Q: A lone histidine sits among arginines and leucines at this site on shikimate kinase from Betaproteobacteria.

The target sequence is: MSAVVVTAGARALPARAFLVGMMGAGKSTLGRALAASLGWGFADSDDEIERRTGRSVAALFDSVGERGFRLLETHIVDELTQRANVIVATGGGAILNPRTRARLNERGCVVYLHADPDALWRRTRDDTRRPLLQVAEPRQTLAAQYRMRDPLYRECAHALVDTTAHGVARATADVLTVLLARLNAPD

The starting design, a 69-residue minibinder, is: QKEAMELFEDLKEDFMEEMLEMEEEYDEIAPENGEEKKPTPRELLLEEFEAYKEALEKIKDLLFEDSDE

How do they meet?

A: Binder helix 1 runs past that histidine, target H75, and offers acidic side chains to target R51 and R99. Helix 2 lies against target R67 and a nonpolar patch formed by V64, G68, L71 and L72. All structures and binding outcomes here are computer predictions, not measurements.

Q: How does L7Q+L62D+L63N stack up against the starting design on binding?

A: Far behind it, by prediction. Binder L7 originally touches target R52 and H75, L62 touches target R55, L60 and V64, and L63 meets target T53. With all three polar, the binder has no reliable placement, plausibly because nonpolar packing is lost. The start remains the parent sequence, the best design so far, on which each round builds.

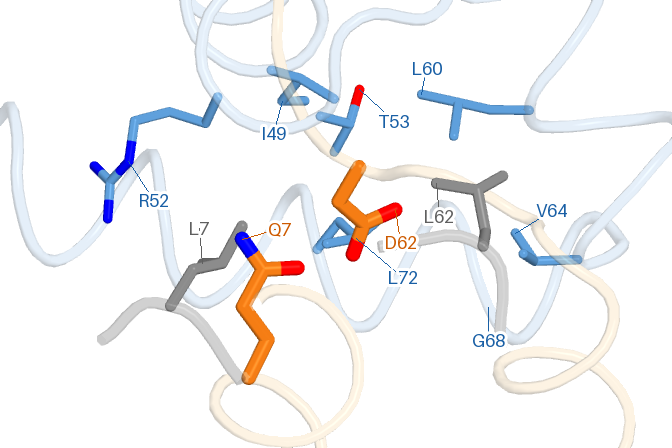
L62D and L7Q are laid onto the parent's pose near target R52, T53, L60 and V64, with old side chains gray, new ones orange and target residues blue. Only one of the repeated predictions is pictured each time, with dashes for its possible hydrogen bonds; the text follows the consensus of the predictions, so the two can differ.

Q: Tighter or looser binding after L11Y+I59V?

A: Much looser, as modelled. Binder L11 rests on target L72 and H75, while binder I59 spans the nonpolar patch. The variant finds no convincing fit. Tyrosine may crowd one spot while valine underfills the other.

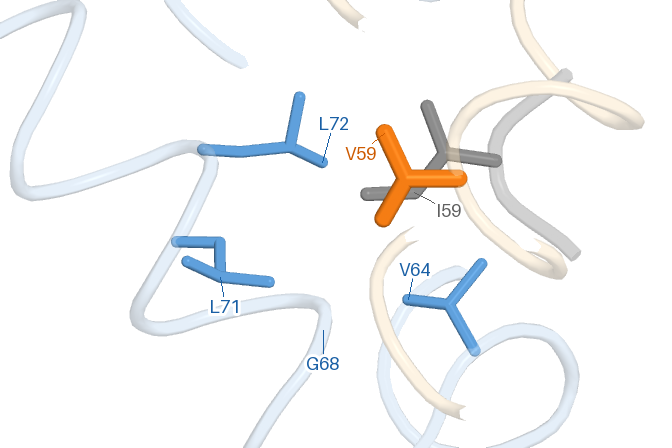
I59V is shown with target V64, G68, L71 and L72.

Q: Does L11F+A55Q+I59L raise, lower or preserve binding?

A: It lowers predicted binding sharply. Besides altering the same two positions, it lengthens binder A55, which sits against target R67, and no clear bound arrangement emerges. Phenylalanine and leucine are still nonpolar, so shape may matter, though the glutamine could equally be responsible.

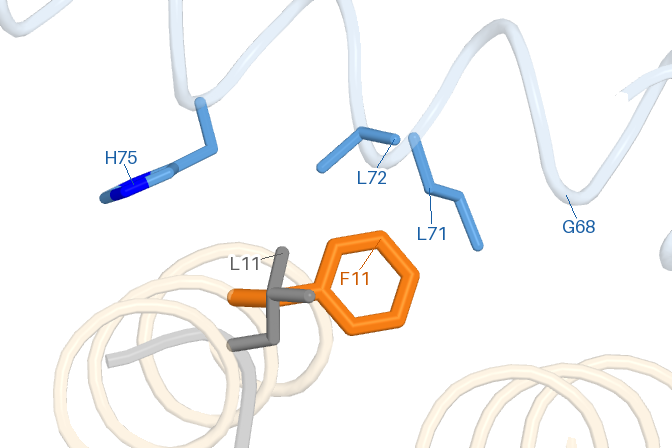
L11F is shown with target G68, L71, L72 and H75.

Q: Would E47K+A55G+D61K hurt how this binder sticks?

A: Yes, it's predicted to hurt. Binder G55 gives up alanine's contact with target R67 and only grazes target G68 and L71. Binder positions 47 and 61 have no lasting contact before or after, but turning two acids into lysines may be unfavorable near an arginine-rich site.

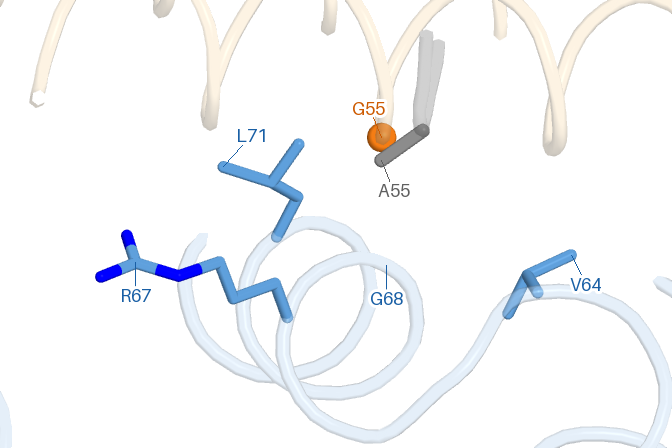
A55G is shown with target V64, R67, G68 and L71.

Q: Does D14E+I59F+L62F leave the target bound more firmly?

A: No, far less firmly in the model. In the parent sequence, D14 hydrogen-bonds to target H75, and I59 and L62 both lean on target V64. The variant cannot be placed with confidence, perhaps because two neighboring rings are too bulky there.

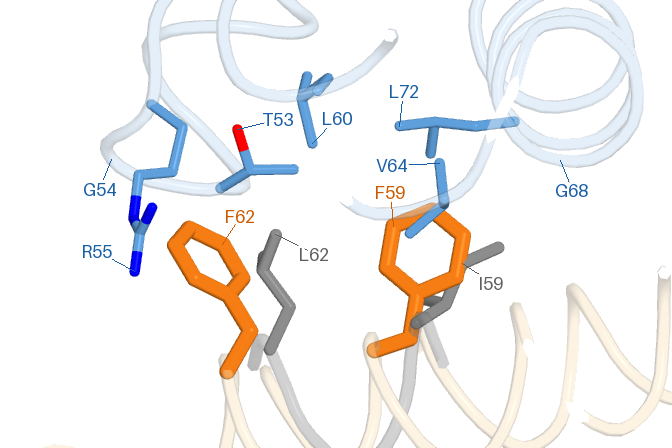
L62F and I59F are shown with target R55, L60, V64, G68 and L72.

Q: How does D10P+L63I compare with the parent sequence?

A: It is predicted to fall far behind. Binder D10 lies against target H75, close to the like charge of target E79, and binder L63 touches target T53. Proline removes that repulsion but tends to break helices, which may explain why no dependable complex results.

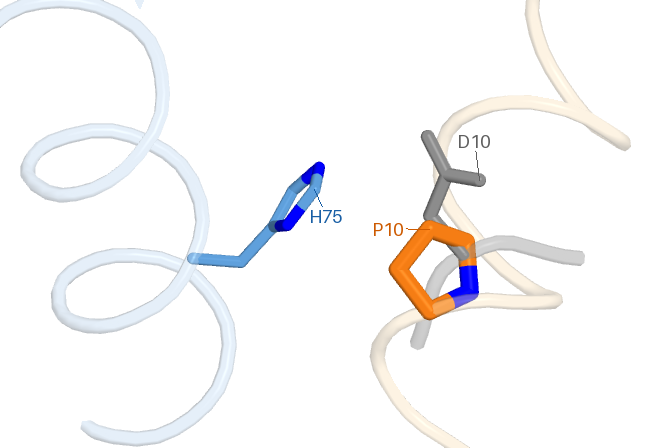
D10P is shown with target H75.

Q: Is binding tighter or looser after Y52A+A55G?

A: Tighter, by prediction, so this becomes the parent sequence. Binder position 52 trades target L71 for R67, while position 55 leaves target R67 and skims target V64, G68 and L71. Binder E18 gains a salt bridge to target R67, and binder L7 loses target H75. Smaller side chains may let the helices settle differently, but neither mutation is tested alone.

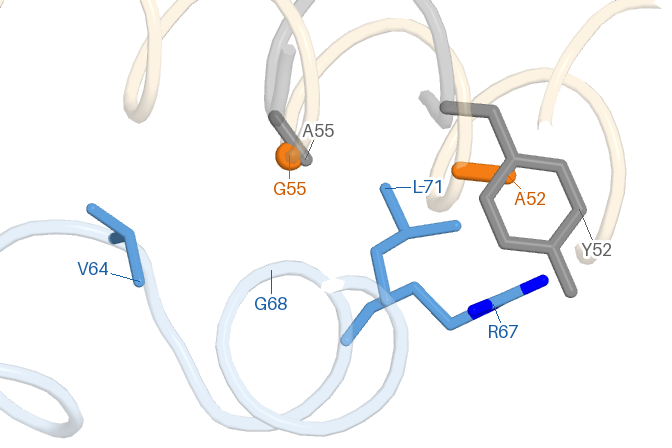
A55G and Y52A are shown with target V64, R67, G68 and L71.

Q: Is binding raised, lowered or preserved by A4R+E21D+A52Y?

A: Lowered, in the model. Binder A4 has no regular partner, whereas R4 hydrogen-bonds to the backbone of target T53 but brings positive charge near target R55. Binder D21 keeps glutamate's salt bridge to target R99. Binder position 52 switches from target R67 back to L71, and binder E18 loses its bridge to R67. Repulsion or the lost bridge could contribute.

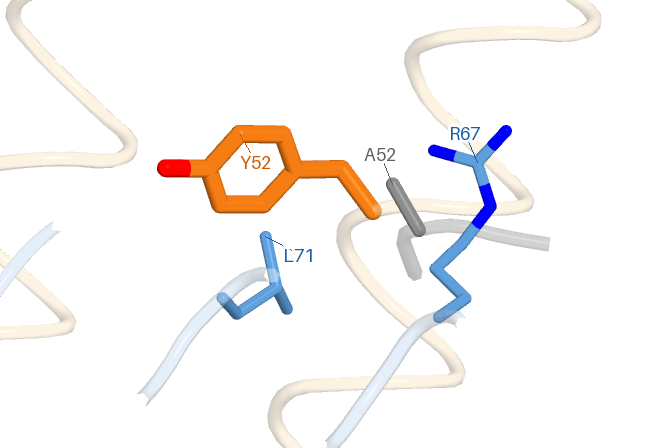
A52Y is shown with target R67 and L71.

Q: Would E21D+F49M+L62V weaken the binder's hold?

A: No, it's actually predicted to help, and all three mutations join the parent sequence. Binder position 21 still pairs with target R99, and position 49 has no sustained contact either way. Binder V62 keeps leucine's contacts with target R55 and V64 but drops target L60. These contacts don't explain the gain.

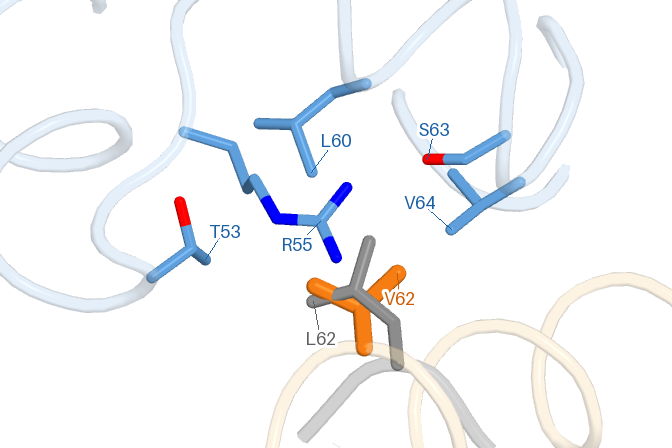
L62V is shown with target R55, L60 and V64.

Q: Where does E17W+A52Q stand against this parent sequence?

A: Behind it in predicted binding. Binder E17 forms a salt bridge with target R99 in the parent, while tryptophan finds no stable partner. Binder position 52 moves from target R67 to L71, and binder E18 shifts its bridge from target R67 to R99. The tryptophan may simply give up a contact without replacing it.

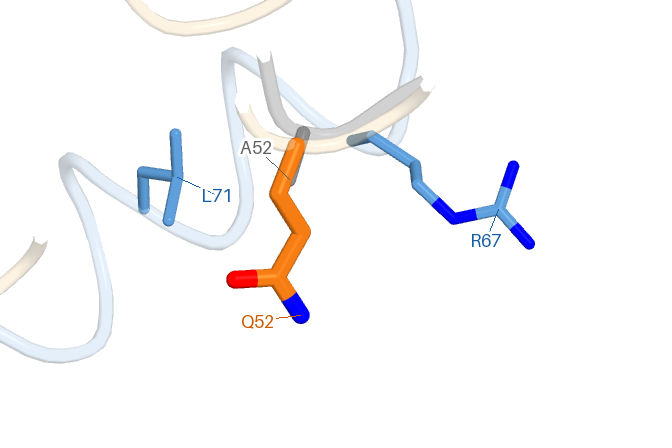
A52Q is shown with target R67 and L71.

Q: Tighter or looser with A51N+K58F?

A: Much looser, the prediction says. Binder A51 sits against target R67 and binder K58 against target V64, but the variant has no trustworthy placement. Asparagine may need more room than alanine has, or a rigid ring may fit worse than flexible lysine.

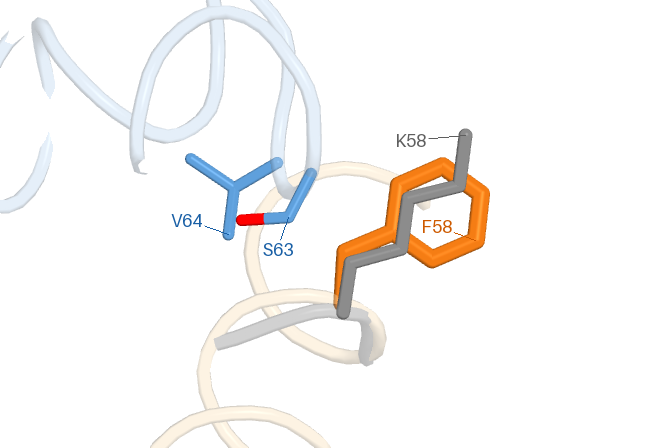
K58F is shown with target S63 and V64.

Q: Does D10N+K58R+E65D raise, lower or preserve binding?

A: It roughly preserves computed binding, so the parent sequence stays. Binder N10 keeps target H75 and sheds the repulsion from target E79. Binder R58 retains target V64 and adds S63. However, shortening binder E65, in a loop, loses its salt bridge to target R55. Gains and losses may cancel.

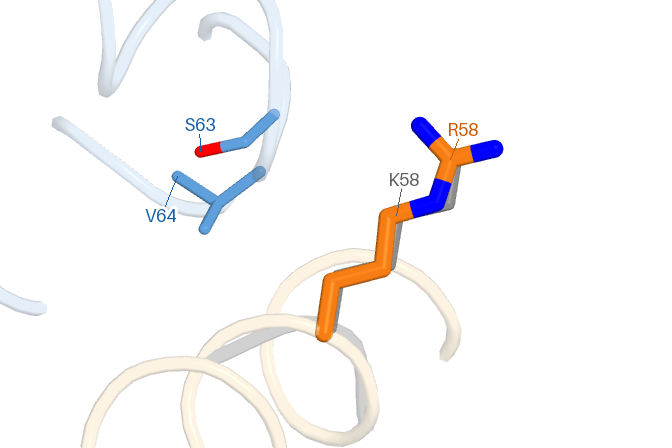
K58R is shown with target S63 and V64.

Q: Would D14N+E48Q hurt binding?

A: Yes, it's expected to. Binder N14 still hydrogen-bonds to target H75. Binder E48, though, both presses against target R67 and pairs with its charge, whereas neutral Q48 hardly reaches it. That lost salt bridge is the likelier cause.

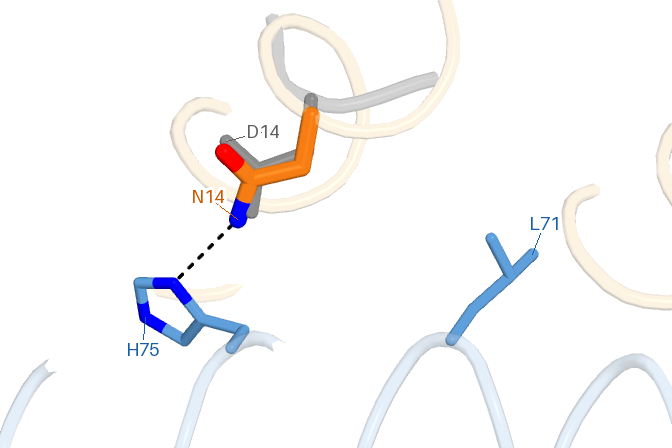
D14N is shown with target L71 and H75.

Q: Is the target held more firmly after E3Q+A51Y?

A: No, far less firmly, as modelled. Binder E3 only brushes target R51 in this parent, and Q3 has no persistent contact. Binder A51 nestles against target R67, while the much larger Y51 makes only glancing contact. With the A51N round, this suggests that position 51 suits a small side chain.

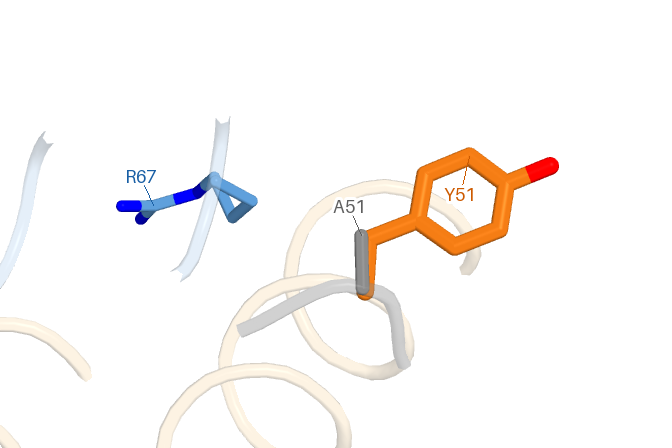
A51Y is shown with target R67.

Q: How does L7R+D14R+I59Y measure up to the parent sequence?

A: Far behind it, by prediction, with no credible bound arrangement. In the parent, L7 touches target R52, D14 bonds to target H75, and I59 covers the nonpolar patch. The new arginines may be repelled by the target's own, and tyrosine may not fit the patch.

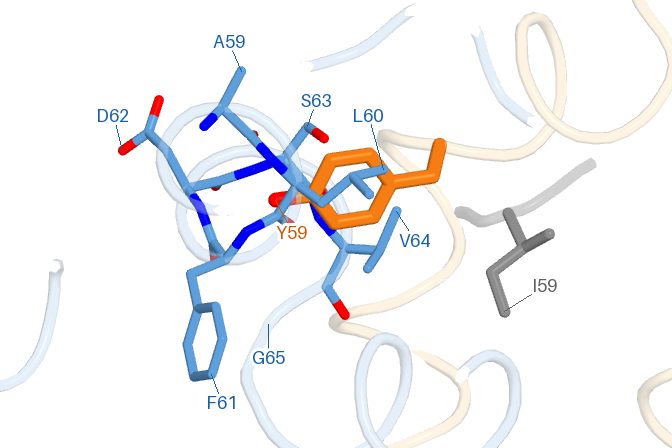
I59Y is laid onto the parent's pose near target L60, S63 and V64.

Q: Does E17I+A52Y make binding tighter or looser?

A: Tighter in the model, and both mutations are kept. Binder I17 replaces a salt bridge to target R99 with packing against it, and binder E18 moves its bridge from target R67 to R99. Binder Y52 keeps alanine's contact with target R67 and adds target L71. A52Y also appears in a losing round, so its value may depend on the surrounding residues, or E17I may supply the gain.

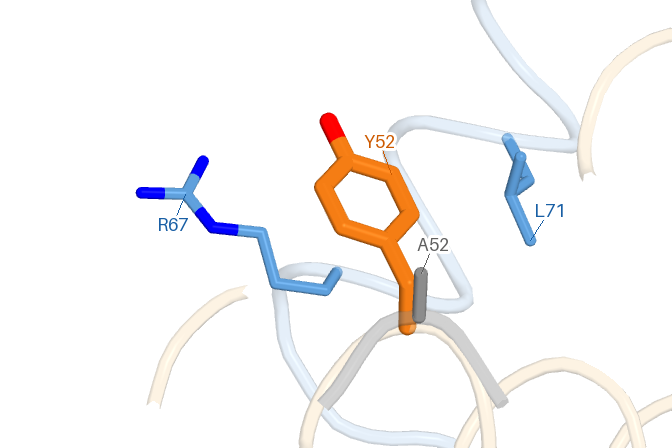
A52Y is shown with target R67 and L71.

Q: Which design comes out best overall?

A: That one, which is predicted to bind far better than the start and has a confidently modelled interface. It carries E17I+E21D+F49M+A55G+L62V, with position 52 back to its original tyrosine.

Its sequence is: QKEAMELFEDLKEDFMIEMLDMEEEYDEIAPENGEEKKPTPRELLLEEMEAYKEGLEKIKDVLFEDSDE

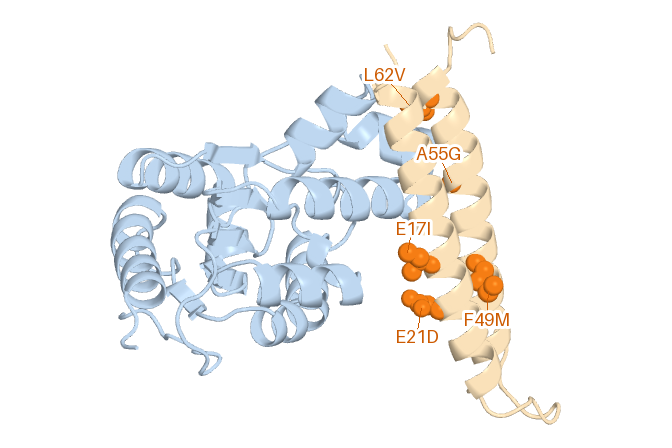
The whole final complex shows the target in pale blue and the binder in pale orange, with side chains that differ from the start as orange spheres.

Q: What does this target want from a binder?

A: The predictions favor a nonpolar center bordered by acids. Binder L11 covers target L71, L72 and H75, and binder I59 covers target V64, G68, L71 and L72. Every variant altering either fares far worse, though always alongside other mutations. Binder F15, Y52 and L56 also gather on target L71, while binder V62 and L63 meet target R55 and T53.

Around that center, the favored design pairs binder E3 with target R51 and R52, E18 and D21 with target R99, E48 with target R67, and E65 with target R55. It also sets binder I17 against target R99 and keeps binder positions 51 and 55 small. Position 52 can take alanine or tyrosine, depending on context.

Because the mutations come in groups, the cautions are inferences. The predictions argue against aromatic rings at binder positions 11 and 59, bulk at 51, polar replacements for the contacting leucines, proline in helix 1, neutralizing E48, and adding positive charge near this arginine-rich surface.